# Designing a minibinder against a bacterial cupin domain-containing protein

The target is a bacterial cupin domain-containing protein, or possibly one domain of it.

Target sequence: MYQLINTIKPKEIVSGFTARFIHTDNFTIAYVTIKAGAELPEHAHVHEQVTQVTEGELELTINGKTTVFKPGMVAVIASNVKHSGKALTHCKVTDIFCPVREDYK

Starting binder, 90 residues: NPDIARLRREARALGVEYDEDGEVLNPSPGNDPLSKQINAAAEFLGFFMRLIREYSKSDSERAKAFIAFYLRESAATLKNLDELKRLAAQ

Predicted structure:
């Protein structure tokens, strides 16, 4: 059994960040499309997060350190670590959260 | 700010109190993982309330979007805090 990503109803997380979610018993995957210039405000959550940039350039600030992430780069954000982002270009990103992001259901 | 007043009231119902600057007045004592998680959730809620207050000074669409984002983060944090407090009471 499979599901096509483009059939998943998109949700806007914040202006310019649109995500399609897959939830399992243990984790959430988000397929995210980001408009150039869009900003993700600084925040933190209990969920561990892996962020893989698959298209474009995304500036991520993690625990006060800023890096420009490009295809082939992966960010690992531990539980309760503050982070923020700014898309320098149009971006596509895959995020994995553990445990499940119940707040996104 | 009515959103901040509501969030402070909900936190108070869970035993968490804040000063005017959003700092926790009554952190959980102890160094165990559950106490650390409770304190982290409480700190983030205070941080989100401060940011809601700061962005409320502006009428811009950007500020409104960030307020909506922080209100959702606050609600998720309150649910997490409720669950943690329940576990701590067992």
């Amino acid at each position: 059994m499979y599901q096509l990503i483009n059939t998943i109803k998109p949700k806007e997380i914040v202006s310019g960040f649109t995500a399609r979610f897959i939830h399992t018993d243990n984790f959430t995957i988000a397929y995210v499309t980001i408009k150039a210039g869009a900003e993700l405000p600084e925040h933190a959550h209990v969920h561990e997060q892996v962020t893989q940039v698959t298209e474009g350039e995304l500036e991520l600030t993690i625990n006060g350190k800023t890096t420009v992430f490009k295809p082939g780069m992966v960010a690992v954000i531990a539980s309760n670590v503050k982070h923020s982002g700014k898309a320098l270009t149009h971006c596509k990103v895959t995020d994995i959260f553990c445990p499940v992001r119940e707040d996104y259901k | 700010n009515p959103d901040i007043a509501r969030l402070r009231r909900e936190a108070r119902a869970l035993g968490v109190e804040y000063d005017e600057d959003g700092e926790v007045l009554n952190p959980s004592p102890g160094n165990d993982p559950l106490s650390k998680q409770i304190n982290a959730a409480a700190e983030f809620l205070g941080f989100f309330m401060r940011l809601i207050r700061e962005y409320s000074k502006s009428d811009s669409e950007r500020a409104k979007a960030f307020i909506a984002f922080y209100l959702r983060e606050s609600a998720a944090t309150l649910k997490n805090l409720d669950e943690l407090k329940r576990l701590a009471a067992q």

The site takes in the target's Glu12 to Ser15 and Glu39 to Val46, both running from strand into loop, along with loop residues Asn80, Lys82 and Arg101 and helical residues Asp103 and Tyr104. Every structure and change in binding described here is computed rather than measured.

## Trial 1: E73H

Computed against the incumbent, here the starting design, E73H is strongly negative for binding. Glu73, on the binder's third helix, forms a salt bridge with target Arg101 while sitting near the like-charged Asp103. Histidine gives up both interactions and rests against target His43. Losing the attraction probably costs more than relieving the repulsion gains, and Glu73 stays.

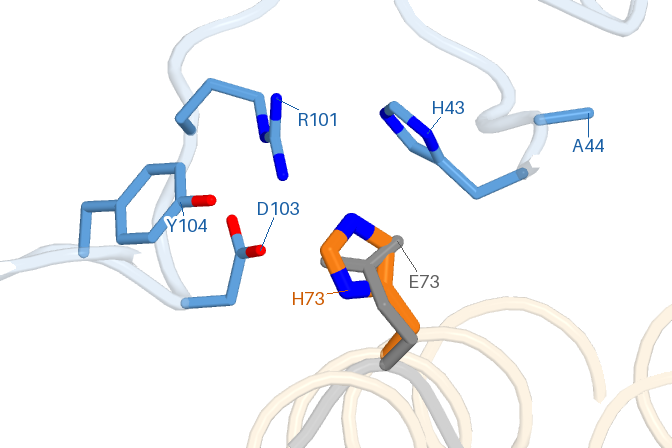
E73H near target His43, Arg101 and Asp103, with the old side chain gray, the new one orange and target residues blue. The close-ups each come from a single predicted structure, whose polar contacts are dashed; some don't hold up in repeat predictions, and the text doesn't count them.

## Trial 2: F66H

The F66H variant shows greatly reduced predicted binding. Binder Phe66, also on helix 3, lies across target Val14, Glu39 and Pro41, linking two stretches of the site. With histidine, the complex cannot be modelled reliably. A smaller, more polar ring may cover valine and proline poorly, so the phenylalanine remains.

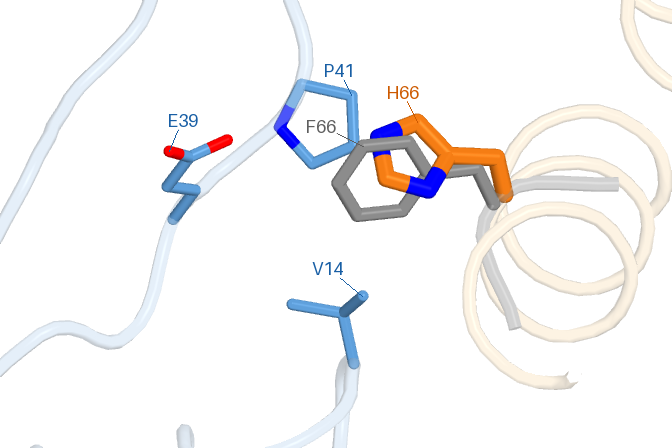
F66H with target Val14, Glu39 and Pro41.

## Trial 3: F48M+R62K+N80Y

When F48M+R62K+N80Y is evaluated for binding, the prediction is unfavorable. On binder helix 2, Met48 loses the contact that Phe48 makes with target His43. On helix 3, Lys62 preserves the salt bridge to target Glu39, and Tyr80 turns a glancing touch on target Val46 into packing. The missing ring at 48 is the likeliest cause, though it is not tested alone. None of the three is kept.

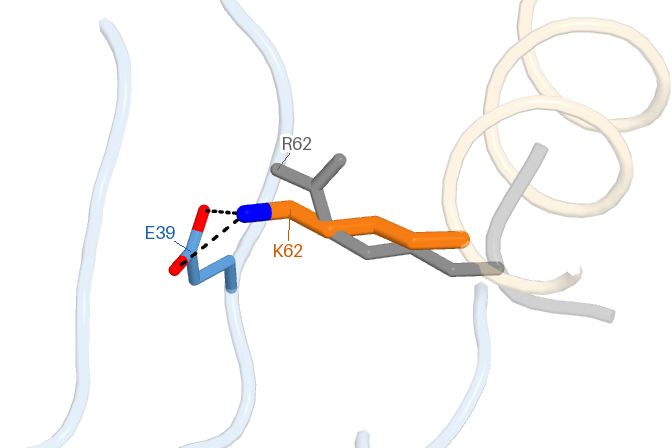
R62K beside target Glu39.

## Trial 4: P2A+A65N

If we introduce P2A+A65N, we see tighter predicted binding. Binder position 2, in helix 1, makes no lasting target contact as either residue. On helix 3, Ala65 only grazes target Val14 and Ser15, whereas Asn65 settles against Ser15. A small amide plausibly suits that polar loop residue, but an indirect contribution from P2A cannot be excluded. Both mutations enter the incumbent.

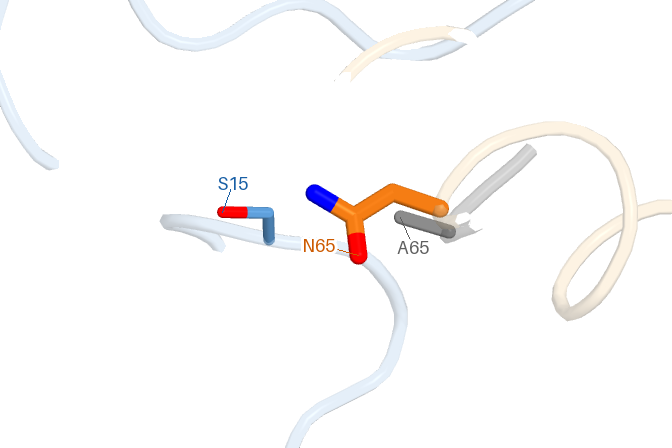
A65N beside target Ser15.

## Trial 5: N65Y+R72Y

The binder with N65Y+R72Y is expected to bind less avidly than the incumbent. Tyr65 reaches target Ser15, Glu39 and Pro41 and hydrogen bonds to the Glu39 backbone. Further along helix 3, Tyr72 trades arginine's hydrogen bond to the target Ile13 backbone for bonds to Asp103 and packing against Tyr104.

Meanwhile, binder Glu73 leaves target Arg101 and Asp103 for His43. The new contacts apparently fail to repay the ones displaced, a reminder that a busier interface need not be a better one. The pair is dropped.

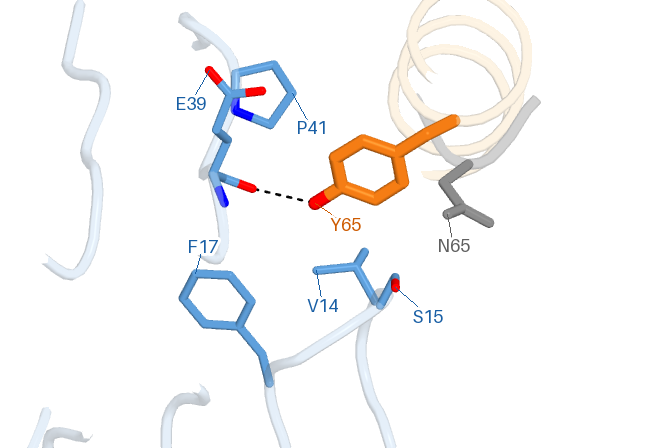
N65Y with target Val14, Ser15, Glu39 and Pro41.

## Trial 6: F48Y

The F48Y variant's predicted affinity appears higher than the incumbent's. The binder's ring still sits against target His43, and the added hydroxyl hydrogen bonds to the backbone of target Ala44. Adding a polar anchor while preserving packing probably explains the gain. Binder Glu73 loses its salt bridge to target Arg101 here, so that bridge is not indispensable. Tyr48 carries forward.

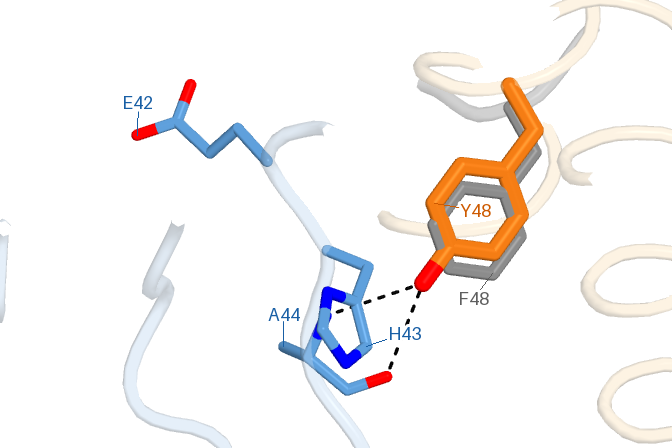
F48Y with target Glu42, His43 and Ala44.

## Trial 7: Y48L+N65Q

Computed against the incumbent, Y48L+N65Q is strongly negative for binding. Leucine removes the binder ring that meets target His43 and the hydroxyl that reaches Ala44, while glutamine lengthens the side chain facing target Ser15. No dependable bound arrangement emerges, so the new contacts are unknown. Losing the aromatic ring is a reasonable suspicion, given trial 3. Neither mutation is retained.

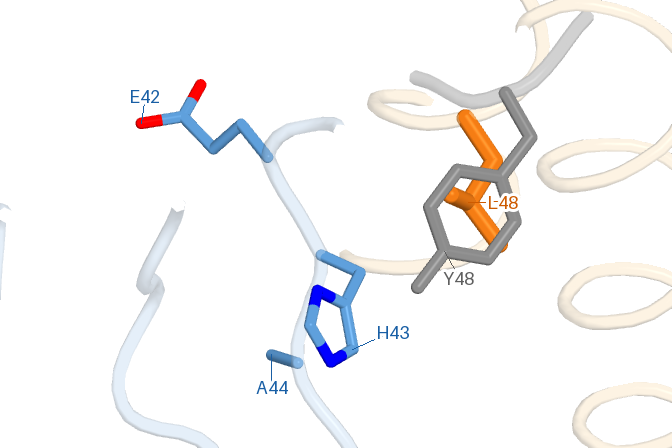
Y48L with target Glu42, His43 and Ala44.

## Trial 8: Y48K+F66N

The Y48K+F66N variant shows sharply reduced binding in the prediction. Two binder rings disappear together, one from target His43 and the other from Glu39 and Pro41, and the binder's placement becomes uncertain. A flexible, charged lysine and a short amide presumably cannot replace those broad packing surfaces. The blame cannot be divided, and the incumbent stands.

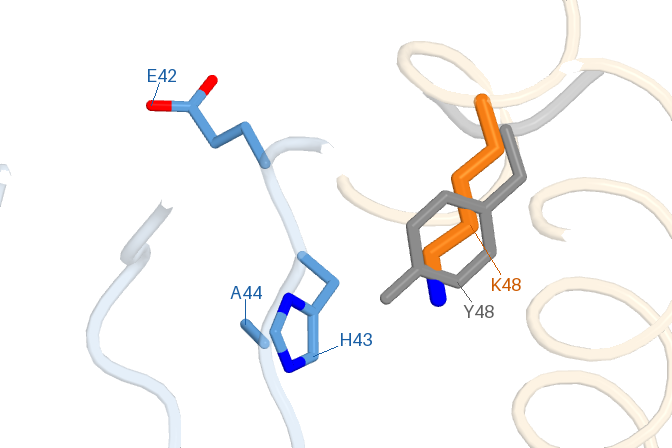
Y48K with target Glu42, His43 and Ala44.

## Trial 9: F47Q+N65M+Y70M

With F47Q+N65M+Y70M evaluated for binding, the computed call is very unfavorable. In the incumbent, Phe47 on helix 2 leans on target Glu42 and Lys82, and Asn65 meets Ser15. Binder Tyr70, on helix 3, covers target Pro41 and Glu42 and hydrogen bonds to the latter's backbone.

The variant yields no trustworthy complex. Methionine cannot supply tyrosine's hydroxyl, and losing two rings probably hurts, but no single mutation is isolated. All three are discarded.

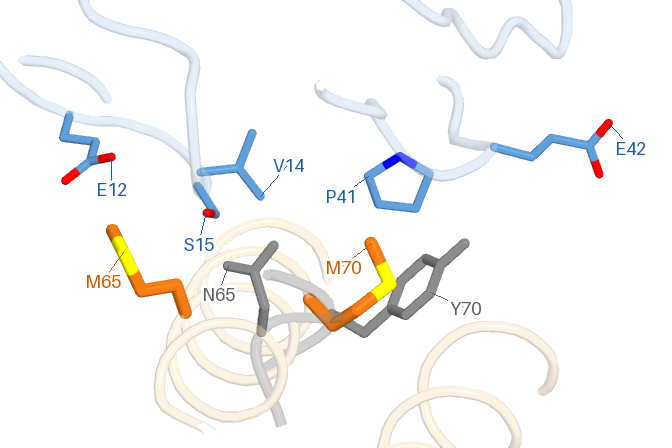
N65M+Y70M with target Val14, Ser15, Pro41 and Glu42.

## Trial 10: Y18F

If we introduce Y18F, predicted binding holds about steady. Position 18 lies in a binder loop and has no persistent contact with the target either way, so removing its hydroxyl would be expected to matter little at the interface. The incumbent keeps Tyr18.

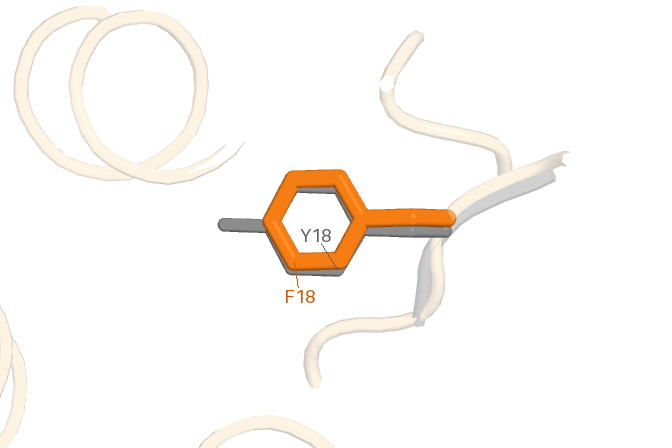
Y18F, with no target residue near enough to be drawn.

## Trial 11: N65I+F66Y+E73D

The binder with N65I+F66Y+E73D is predicted to bind far less avidly than the incumbent. Ile65 still meets target Ser15, and Tyr66 keeps Pro41 while hydrogen bonding to Glu39 in place of packing against it. The shorter Asp73 only brushes target His43, and binder Phe47 loses contact with target Glu42. Even conservative swaps may disturb the fit by changing reach or polarity, although the cause here is unresolved. The incumbent is unchanged.

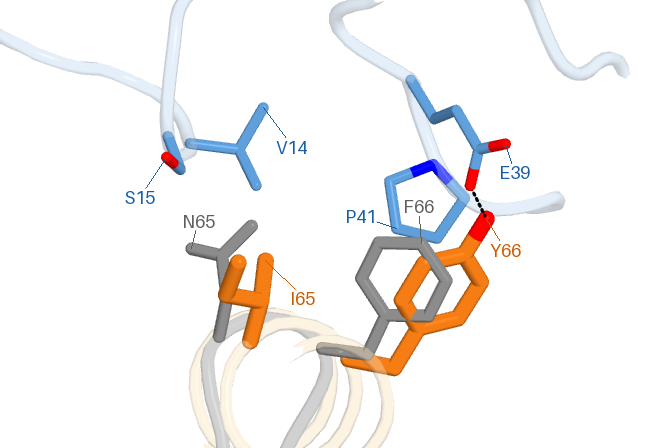
N65I+F66Y with target Val14, Ser15, Glu39 and Pro41.

## Trial 12: F44N+Y48F+L51K

The modelled affinity of F44N+Y48F+L51K appears higher than the incumbent's. All three positions lie on binder helix 2. Phe44 rests against target Ala44, Asn80 and Lys82; its replacement, Asn44, keeps Ala44 and hydrogen bonds to target Asn80. Returning to Phe48 preserves the packing on target His43 but gives up the backbone bond to Ala44. Position 51 has no stable target contact before or after.

Elsewhere, binder Ala40 now meets target Asn80, Phe66 regains target Val14, and Glu73 recovers its salt bridge to target Arg101. A smaller residue at 44 may let both helices seat better, but undoing F48Y could also account for the restored bridge. Credit belongs to the set, which is carried forward whole.

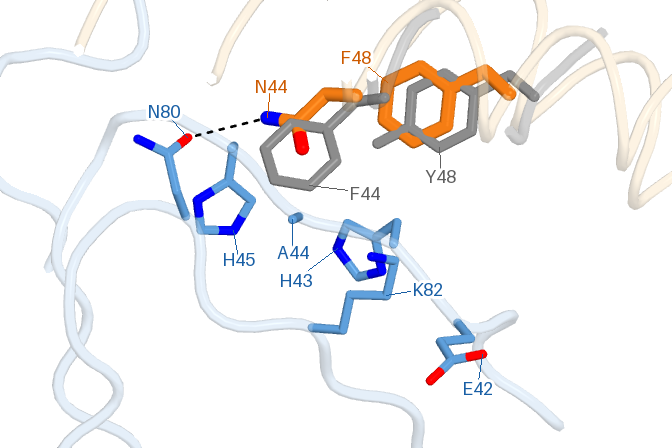
F44N+Y48F with target His43, Ala44, Asn80 and Lys82.

## Trial 13: N65H

Computed against the new incumbent, N65H is negative for binding. Both binder side chains lie against target Ser15, so the contacts do not explain the difference. The compact amide may simply fit this loop better than a ring does. Asn65 stays.

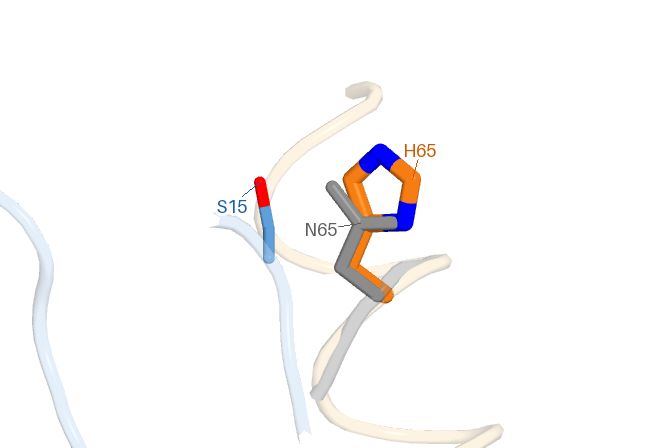
N65H beside target Ser15.

## Trial 14: I52L+K79R+N80H

The I52L+K79R+N80H variant shows essentially unchanged predicted binding. Binder position 52, on helix 2, remains without a regular target contact. On helix 3, Arg79 begins to graze target Asp103, and His80 sits more fully against target Val46 than asparagine does. These peripheral additions seem to offer little net benefit, and they are not adopted.

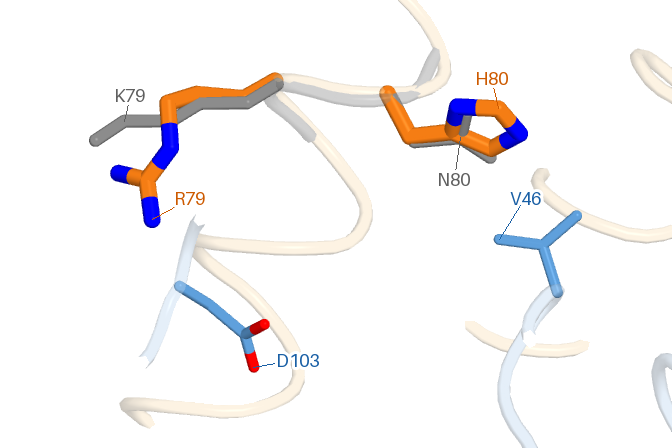
K79R+N80H with target Val46 and Asp103.

## Trial 15: A40K+F66Y+A76G

For A40K+F66Y+A76G, the predicted effect on binding is unfavorable. Binder Lys40 still meets target Asn80, Tyr66 keeps target Val14 and Pro41 but loses Glu39, and Gly76 retains little of alanine's contact with target Asp103. Binder Asn44 also slips off target Ala44.

New packing by binder Arg72 on target Tyr104, and binder Asn80 on target Val46, apparently does not compensate. Glycine's flexibility might weaken helix 3 as well. The set is dropped.

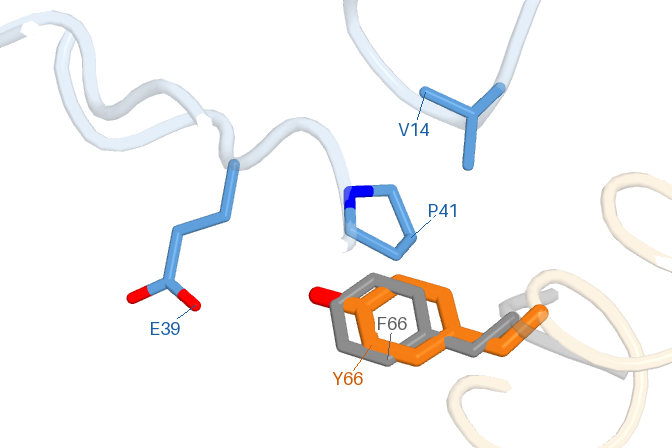
F66Y with target Val14, Glu39 and Pro41.

## Trial 16: N44G

If we introduce N44G, we see looser predicted binding. Glycine gives up the packing against target Ala44 and the hydrogen bond to target Asn80, which also loses its contact with binder Ala40. This single mutation suggests that Asn44 contributes through its own contacts, and that smallness alone is insufficient. The asparagine is kept.

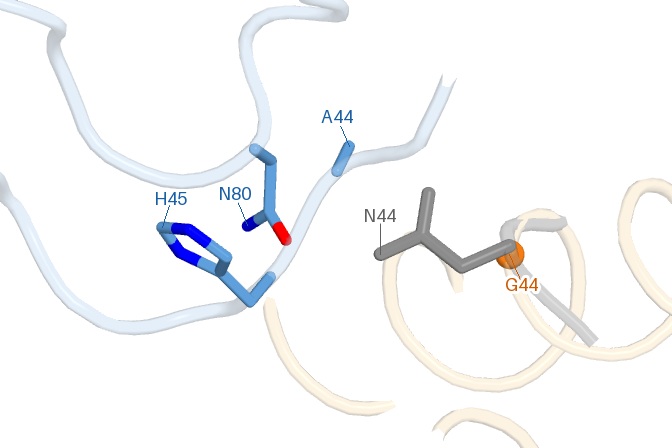
N44G with target Ala44, His45 and Asn80.

## Trial 17: F48Y+E73H+A76G

The binder with F48Y+E73H+A76G is expected to bind much less avidly than the incumbent. Tyr48 again bonds to the target Ala44 backbone, but His73 loses the salt bridge and merely skims target His43, Arg101 and Tyr104, while Gly76 leaves Asp103. Binder Asn44 switches its hydrogen bond from target Asn80 to the Ala44 backbone, and Phe66 loses target Val14.

E73H is the leading suspect, since it does badly alone in trial 1. F48Y, helpful in an earlier background, does not rescue this combination, and the incumbent stands.

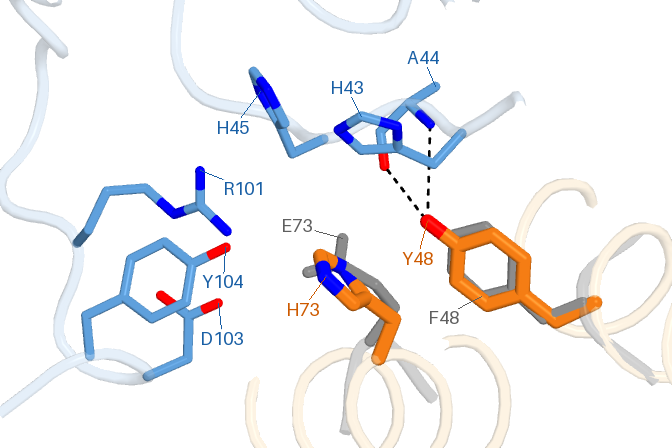
F48Y+E73H with target His43, Ala44, Arg101, Asp103 and Tyr104.

## Trial 18: R72K

The R72K variant's computed affinity seems about the same as the incumbent's. Lysine loses arginine's hydrogen bond to the target Ile13 backbone and only brushes Glu12 and Ile13, while binder Phe66 loses target Val14. These contacts appear dispensable here, at least with a long, positive side chain still at 72. The incumbent keeps arginine.

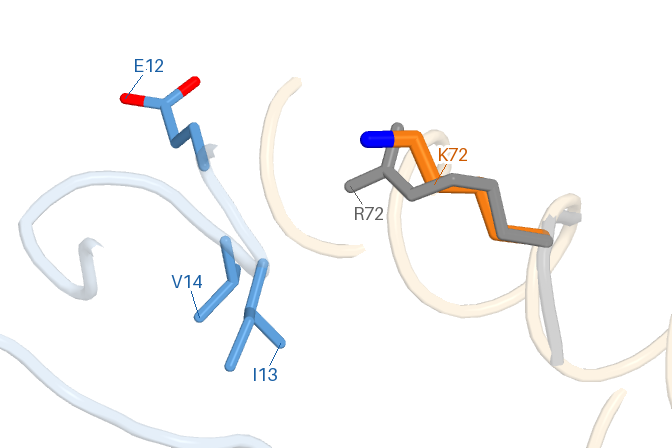
R72K with target Glu12, Ile13 and Val14.

## The final design and what the target wants

The best design is the one from trial 12, with far better predicted binding than the start. Its net mutations are P2A+F44N+L51K+A65N, since position 48 ends where it begins.

Final sequence: NADIARLRREARALGVEYDEDGEVLNPSPGNDPLSKQINAAAENLGFFMRKIREYSKSDSERAKNFIAFYLRESAATLKNLDELKRLAAQ

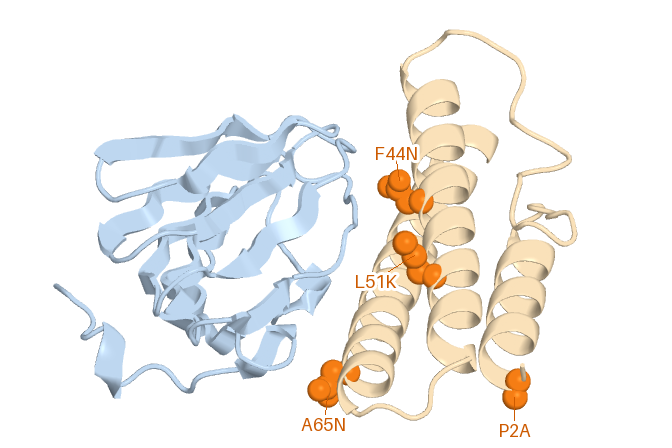
The whole final complex, with the target pale blue, the binder pale orange and side chains that differ from the start as orange spheres.

The predictions favor an aromatic face on binder helices 2 and 3, laid along the target's Glu39 to His43. Phe66 has the clearest support, covering target Val14, Glu39 and Pro41. Binder position 48 does best with phenylalanine or tyrosine against target His43. Binder Phe47 and Tyr70 flank target Glu42, though their evidence comes from a combined trial. Binder Phe69 bridges target Ile13 and Val14 to Leu40, Pro41 and His43, but is never mutated, so its importance is inferred from structure.

Around these rings, the favored binder has short amides: Asn44 facing target Asn80, and Asn65 facing target Ser15. It also retains Glu73 opposite target Arg101, a positive residue at 62 opposite target Glu39, and Ala76 against target Asp103. Lysine is tolerated at binder position 72.

The predictions argue against histidine at binder positions 65, 66 or 73 and glycine at 44. Less directly, they disfavor nonaromatic residues at 48, tyrosine at 66 and glycine at 76. Overall, they favor preserving the aromatic packing and fitting compact polar side chains around it.